# Designing a nanobody against Clostridium NrdH-redoxin

Target, NrdH-redoxin: MVKVYSTPTCPWCVKAKSYLKSQNIEFEDLNVQEDLKAREEMLNLSKQSGVPVINVDGNIVVGFDKPAIDNLLLNK

Starting nanobody, numbered sequentially: EVQLVESGGGLVQAGGSLRLSCAASGSISGIYNMGWYRQAPGKQRVVVASIGFAFLTFYSNSVKGRFTISRDNAKNTVYLQMNSLKPEDTAVYYCWLRDYDLNEYWGQGTQVTVSS

Folding the sequences together gives this model.
């Protein structure tokens, strides 16, 4: 299960989501600007306040860290 | 290259207040997250507060309700308003910035000393 914590106007959030789509990876798109429960979840999981945050099966990736994302997806 | 300059530290009585400032300058590709860490003598450097995109904030449990982080985007400056200060808040406070390329930058630190 992949979750992406983002805001609509964040350029790197858009890049992260576009990358996941290009790799045919399904993900839940969580808008932390409008969804307070998702916002609290992101803050608790990542212990910081930046976006994007990407949760790959419980593994938290802070920022659009493509090497980290690739490693998690390749080592399923 | 990014440079972080802290100011506002000093000596204060318990129960008092201080306001820290941190100005970021140089070639900033974009600020992912910015904030404050502190290091007490003989301890590890730990997060105090951070502020990210859309002004989302995070506070450590030890400072919630007493400290407030804010950001002036026009000046690339972050502030930490520290109220109800306690002797255990005594530490060197470091400004911290992570850009969207995930590079981290640290200030030189500013001493905050809270006397009983």
């Amino acid at each position: 299960m992949v979750k992406v914590y983002s805001t609509p106007t964040c350029p790197w959030c858009v890049k992260a989501k576009s990358y996941l789509k290009s790799q045919n990876i399904e993900f839940e798109d969580l808008n932390v600007q409008e969804d307070l429960k998702a916002r609290e979840e992101m803050l608790n999981l990542s212990k910081q306040s930046g976006v994007p945050v990407i949760n790959v099966d419980g593994n938290i990736v802070v920022g659009f860290d493509k090497p980290a994302i690739d490693n998690l997806l390749l080592n399923k | 290259e990014v440079q972080l300059v802290e100011s506002g530290g000093g000596l204060v009585q318990a129960g008092g207040s201080l306001r820290l400032s941190c100005a970021a300058s140089g070639s900033i590709s974009g600020i992912y997250n910015m904030g404050w860490y502190r290091q007490a003598p003989g301890k590890q450097r730990v997060v105090v507060a951070s502020i990210g995109f859309a002004f989302l904030t995070f506070y450590s449990n030890s400072v919630k309700g007493r400290f407030t982080i804010s950001r002036d985007n026009a000046k690339n400056t972050v502030y930490l308003q520290m109220n109800s200060l306690k002797p255990e808040d005594t530490a060197v406070y470091y400004c911290w910035l992570r850009d969207y390329d995930l590079n981290e930058y640290w200030g030189q630190g500013t001493q905050v000393t809270v006397s009983s």

All structures here, and all judgments of whether binding rises, falls or holds steady, are computed rather than measured.

## Step 1

Q: Would the nanobody mutations Phe55Asp and Leu56Ile be expected to raise or lower binding?

A: Raise it, most likely, so both are kept. The starting design has no reliable pose. Now Ile56, in CDR2, rests against target Val32, Arg39 and Ser49, while Asp55 makes no lasting contact. Either mutation could be responsible.

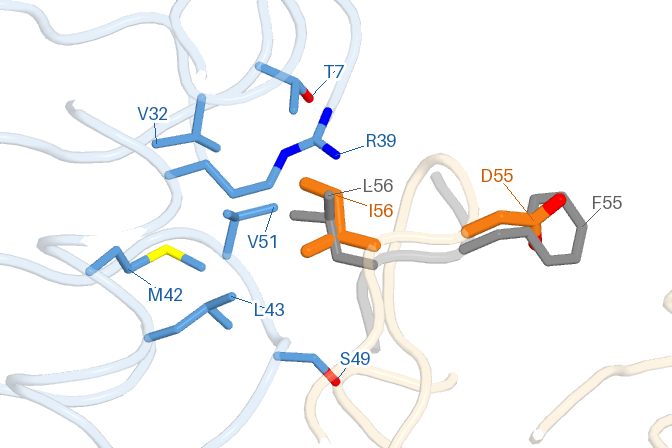
Leu56Ile and Phe55Asp near target Val32, Arg39 and Ser49, with old side chains gray, new ones orange and target residues blue. These views use one predicted model apiece and draw its polar contacts as dashes; the description keeps to bonds found in a majority of the models.

## Step 2

Q: What outcome is expected from Phe53Met and Ile56Gln, relative to the best design so far?

A: Likely impaired binding, so neither is kept. Phe53 lies against target Thr7, Thr9, Cys10 and Val51. With its ring gone and a polar residue replacing Ile56, no clear pose emerges, perhaps because nonpolar packing suffers.

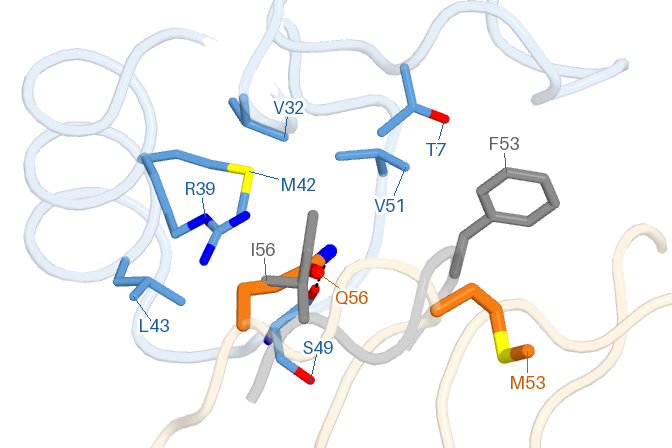
Ile56Gln and Phe53Met near target Thr7, Val32, Arg39 and Val51.

## Step 3

Q: Do Asn33Ala, Ser50Asn, Ala54Leu and Phe58Tyr loosen the nanobody's hold?

A: No, the predicted hold becomes firmer, and all four carry forward. Ala33 gives up hydrogen bonds to target Gln48 and Ser49, but Asn50 adds packing against Gln48 and a bond to Ser49's backbone. Ile56's backbone also gains a bond to Ser49. Leu54 reaches target Thr7 as well as Gln33, and Tyr58 retains contact with target Leu43, Lys47 and Gln48. Tighter pairing with the Ser49 loop may explain the gain.

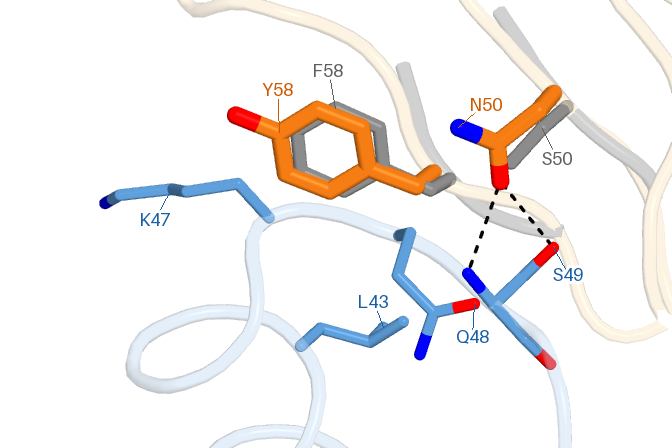
Phe58Tyr and Ser50Asn beside target Leu43, Lys47, Gln48 and Ser49.

## Step 4

Q: Is the variant with Asn50Ser, Gly52Phe, Tyr58Phe and Tyr100Met predicted to bind more strongly?

A: No, it appears far weaker and is dropped, with no dependable pose. Gly52's backbone bonds to target Ser49, so a bulky ring there may crowd the loop. Asn50's bonds and Tyr100's packing on target Trp12 are also at stake.

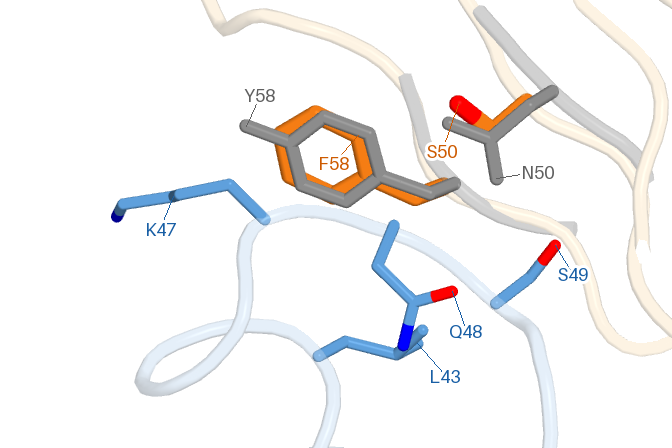
Tyr58Phe and Asn50Ser, overlaid on the earlier pose, near target Leu43 and Ser49.

## Step 5

Q: Would Tyr32Asn, Ile51Thr, Leu54Arg and Leu102Ile be expected to raise or lower binding?

A: Neither; it likely stays about level, and the best design so far stands. Tyr32, in CDR1, spans target Gln48, Gly50, Val51, Val62 and Gly63; Asn32 only bonds to Val51's backbone. Ile102 loses contact with target Asp65, while Thr51 preserves a backbone bond to target Ser49. New hydrogen bonds, from Arg54 to target Thr9 and Arg98 to target Gln48, may offset the losses.

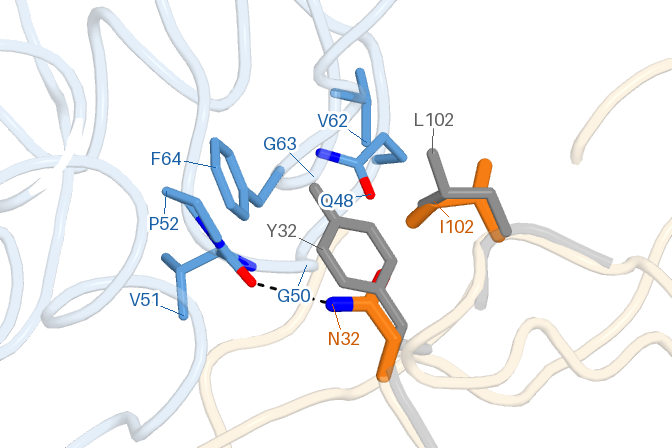
Tyr32Asn and Leu102Ile near target Gly50, Val51, Val62 and Gly63.

## Step 6

Q: How should Phe53Gln, Leu54Gln, Tyr58Gln and Tyr100Met affect binding?

A: It is likely to be severely impaired, so they are discarded. The model cannot place this variant with confidence. Three rings that cover target Cys10, Leu43 and Trp12 give way to flexible chains, which probably fit less snugly.

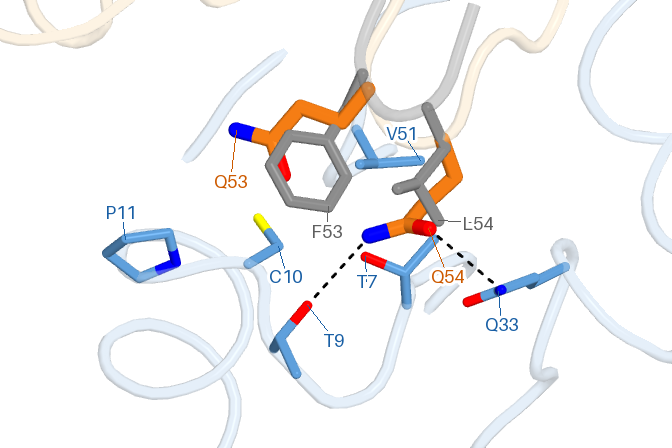
Phe53Gln and Leu54Gln near target Thr7, Cys10, Gln33 and Val51.

## Step 7

Q: Do Tyr32Lys and Thr57Leu weaken the hold on the target?

A: Yes, the predicted hold is greatly reduced, and both are dropped. No convincing pose remains. Lysine may bring an unwelcome charge where Tyr32 bonds to the backbone of target Gly50, Pro52 and Gly63. Thr57 only grazes target Leu43 and Ser49, but its replacement could also matter.

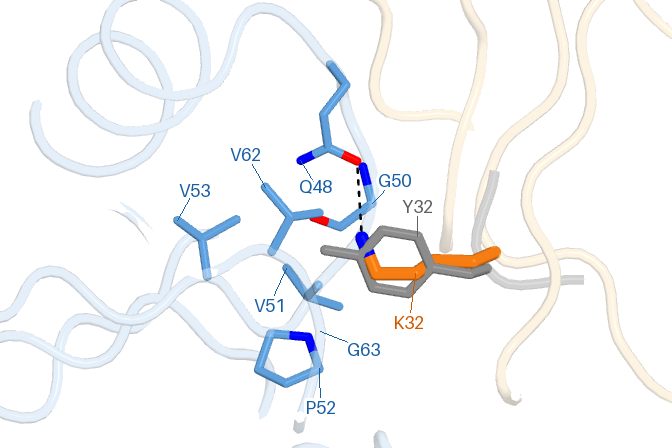
Tyr32Lys near target Gly50, Pro52 and Gly63.

## Step 8

Q: Is the Met34Ile and Arg98Met variant predicted to bind more strongly?

A: Yes, it appears to, and becomes the best design so far. The contacts do not explain why: position 34 has no stable target contact, and position 98, in CDR3, just brushes target Val62 before and after.

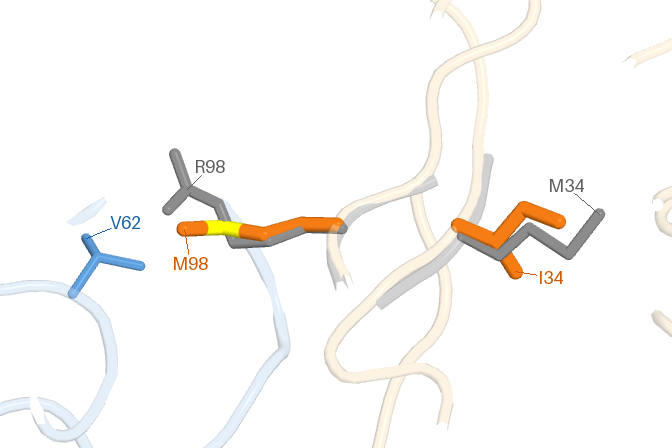
Arg98Met and Met34Ile, shown with target Val62.

## Step 9

Q: Would Ile56Trp and Tyr100Phe be expected to raise or lower binding?

A: Lower it sharply, most likely, so neither stays. Phe100 still meets target Trp12, and Trp56 reaches target Val32, Gln33 and Met42 besides Arg39. But the pose shifts: Asn50 and Ile51 lose backbone bonds to target Ser49, and Phe53 leaves target Thr7, though Tyr32 gains a bond to target Val51. The large indole may push CDR2 out of place.

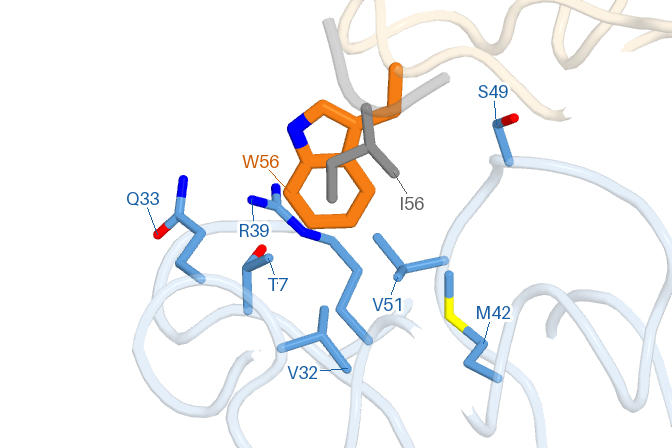
Ile56Trp among target Val32, Gln33, Arg39 and Met42.

## Step 10

Q: What is the expected outcome of Phe53Leu, Ile56Phe, Tyr58Phe and Tyr100Phe?

A: Binding is likely impaired, and the set is dropped. Leu53 loses target Thr7, while Phe56 picks up Thr7 and Val32 but no longer packs against Ser49. Positions 58 and 100 keep their partners without their hydroxyls. No single cause stands out.

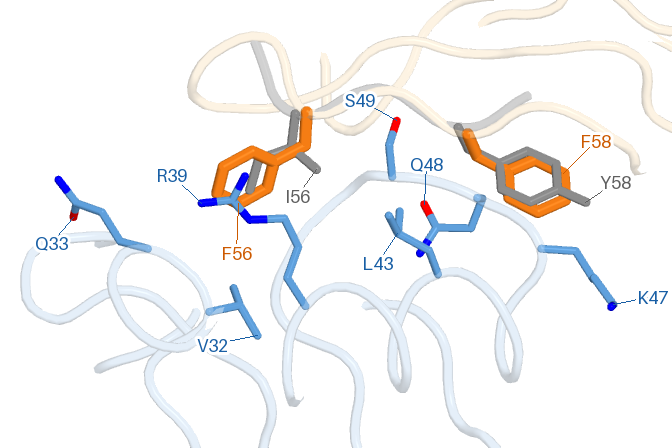
Ile56Phe and Tyr58Phe near target Val32, Arg39, Leu43 and Gln48.

## Step 11

Q: Do Asn50Ser and Tyr100His reduce the nanobody's grip?

A: Yes, the modelled grip weakens, so neither is kept. The nanobody docks differently, with Ser50 meeting target Asp65 and Pro67 instead of Gln48 and Ser49. His100 hardly reaches target Trp12. Shortening both side chains may loosen two anchors at once.

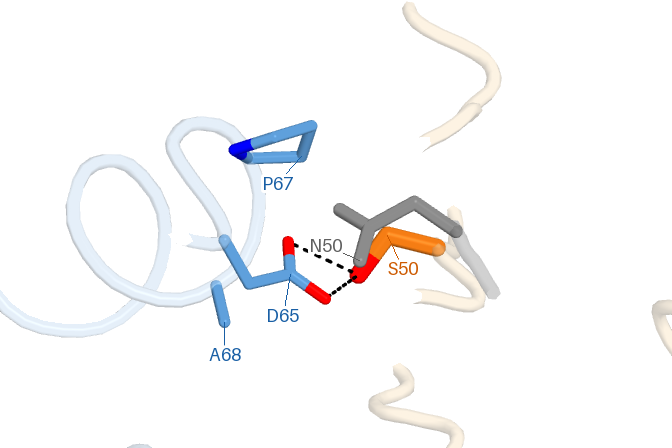
Asn50Ser near target Asp65 and Pro67, with the old binder overlaid on the new pose.

## Step 12

Q: Is the variant with Asn50Trp, Gly52Asn, Phe53Tyr and Tyr100Phe predicted to bind more strongly?

A: No, it appears much weaker and is set aside, lacking a trustworthy pose. Asn50 and Gly52 both bond to target Ser49, and enlarging them plausibly obstructs that close approach, although the two ring swaps may contribute.

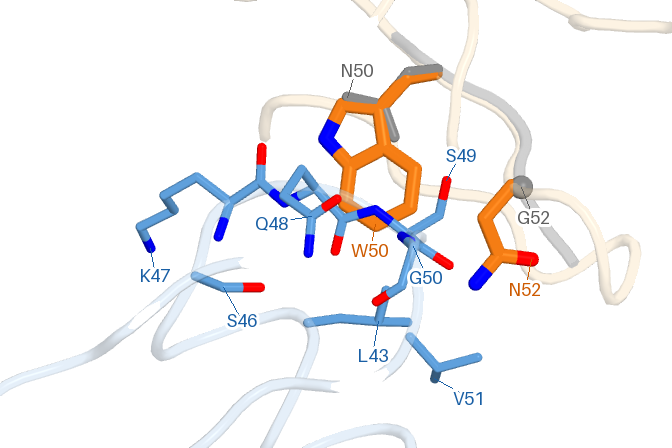
Asn50Trp and Gly52Asn, overlaid on the earlier pose, beside target Gln48, Ser49 and Gly50.

## Step 13

Q: Would Phe53Tyr and Tyr100Arg be expected to raise or lower binding?

A: Lower it, most likely, and both are dropped. Tyr53 keeps its packing and adds a hydrogen bond to target Thr9, while Arg100 still lies against target Trp12. The contacts leave the decline unexplained, but show that an extra bond guarantees nothing.

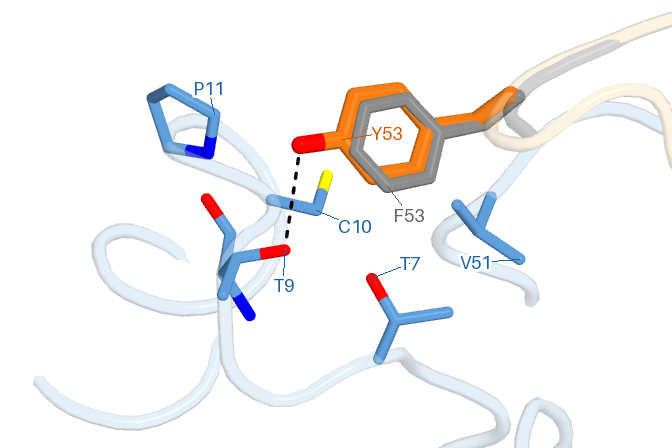
Phe53Tyr beside target Thr7, Thr9, Cys10 and Val51.

## Step 14

Q: What outcome is expected from Tyr58Ile and Leu102Gln?

A: Binding is likely much worse, so neither carries forward. Ile58 still touches target Leu43, Lys47 and Gln48, and Gln102 still touches target Asp65. Unchanged partners offer no explanation, though a flat ring at 58 may cover its patch better.

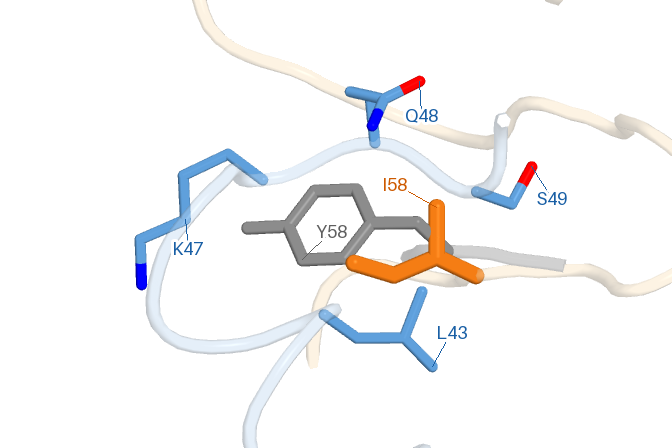
Tyr58Ile against target Leu43, Lys47 and Gln48.

## Step 15

Q: Do Ala33His and Tyr100Trp loosen the hold?

A: Yes, the computed hold is reduced, and both are discarded. Where Ala33 only skims the target, His33 packs against and bonds to Gln48. Trp100 adds target Cys10 to Trp12. These gains do not account for the result; the added bulk may fit poorly.

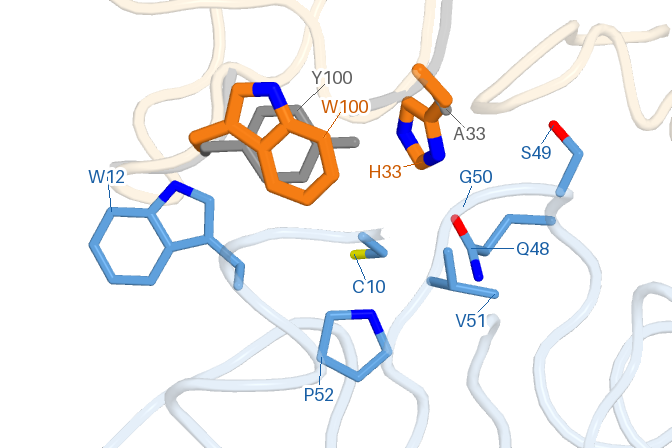
Tyr100Trp and Ala33His near target Cys10, Trp12 and Gln48.

## Step 16

Q: Is the Ile56Arg and Tyr58Arg variant predicted to bind more strongly?

A: No, it appears far weaker and is dropped. Its pose is uncertain. Ile56 and Tyr58 sit against target Arg39 and Lys47 respectively, so two new positive charges could be repelled.

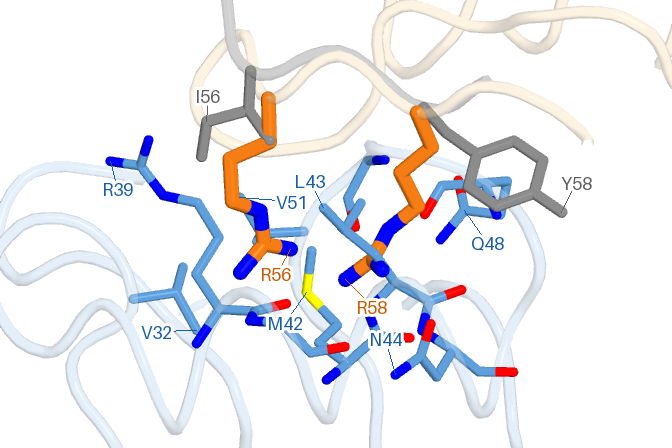
Tyr58Arg and Ile56Arg, overlaid on the earlier pose, near target Arg39, Leu43 and Gln48.

## Step 17

Q: Would Tyr32Ser and Asp101Tyr be expected to raise or lower binding?

A: Lower it greatly, most likely, so neither stays. No reliable pose is found. Serine cannot match Tyr32's reach, yet step 5 tolerates asparagine there alongside other mutations. Placing a ring at Asp101, on the fringe of target Trp12, may therefore matter too.

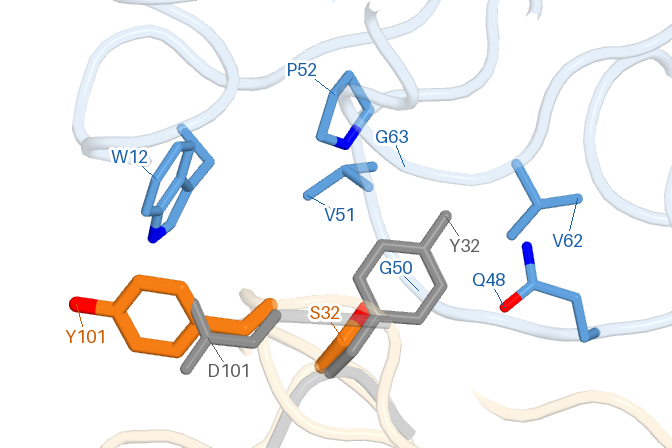
Tyr32Ser and Asp101Tyr near target Trp12, Val51 and Gly63.

## Step 18

Q: How should Ala33Tyr and Tyr58Trp affect binding?

A: It is likely badly impaired, and both are dropped. The nanobody finds no settled position. Ala33 and Tyr58 both border target Gln48, so larger side chains may overcrowd that loop.

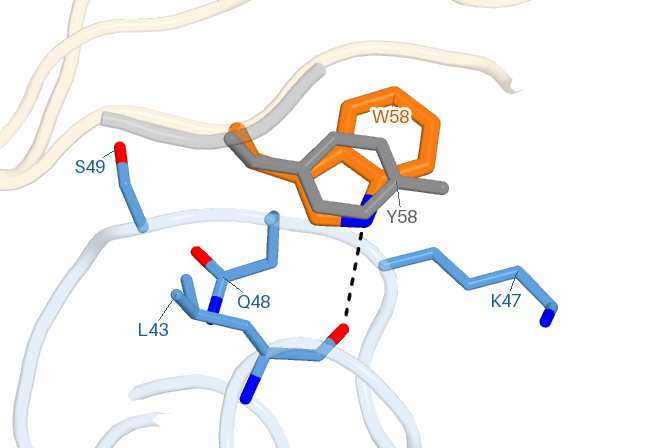
Tyr58Trp beside target Leu43, Lys47 and Gln48.

## Step 19

Q: Do Gly30Asp and Ile31Val weaken the hold?

A: No, the predicted hold becomes firmer, and both are kept. Neither CDR1 position touches the target consistently, before or after, so any effect is presumably indirect.

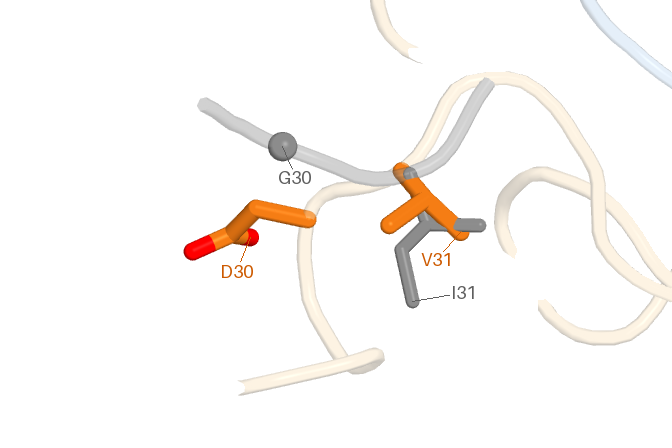
Gly30Asp and Ile31Val, with no target residue close enough to draw.

## What this target wants

The best design overall combines steps 1, 3, 8 and 19. It is predicted to bind far better than the start, with moderate confidence in its interface.

Final nanobody: EVQLVESGGGLVQAGGSLRLSCAASGSISDVYAIGWYRQAPGKQRVVVANIGFLDITYYSNSVKGRFTISRDNAKNTVYLQMNSLKPEDTAVYYCWLMDYDLNEYWGQGTQVTVSS

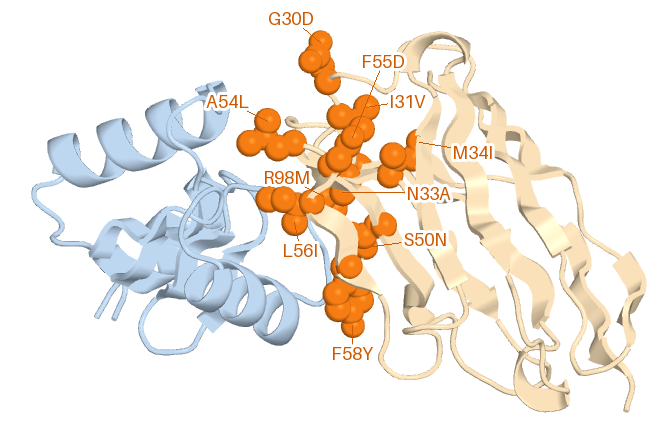
The final complex, with the target pale blue, the nanobody pale orange and the changed side chains as orange spheres.

The predictions favor a CDR2 fitted closely to target Ser49, with an amide at Asn50, no side chain at Gly52 and a compact nonpolar one at Ile56, which also meets target Arg39. All three hydrogen-bond to Ser49.

Around that core they favor rings: Phe53 on target Thr7, Cys10 and Val51, Tyr58 on target Leu43 and the loop from Lys47 to Ser49, and Tyr100 on target Trp12. Tyr32 packs broadly and bonds to target backbone, though it may be replaceable. Leu54 and Leu102 add contacts with target Gln33 and Asp65.

They disfavor bulk at nanobody positions 33, 50, 52 and 56, positive charge at 56 and 58, and losing the rings at 53, 58 and 100. Because every step combines mutations, these preferences for individual positions remain inferences.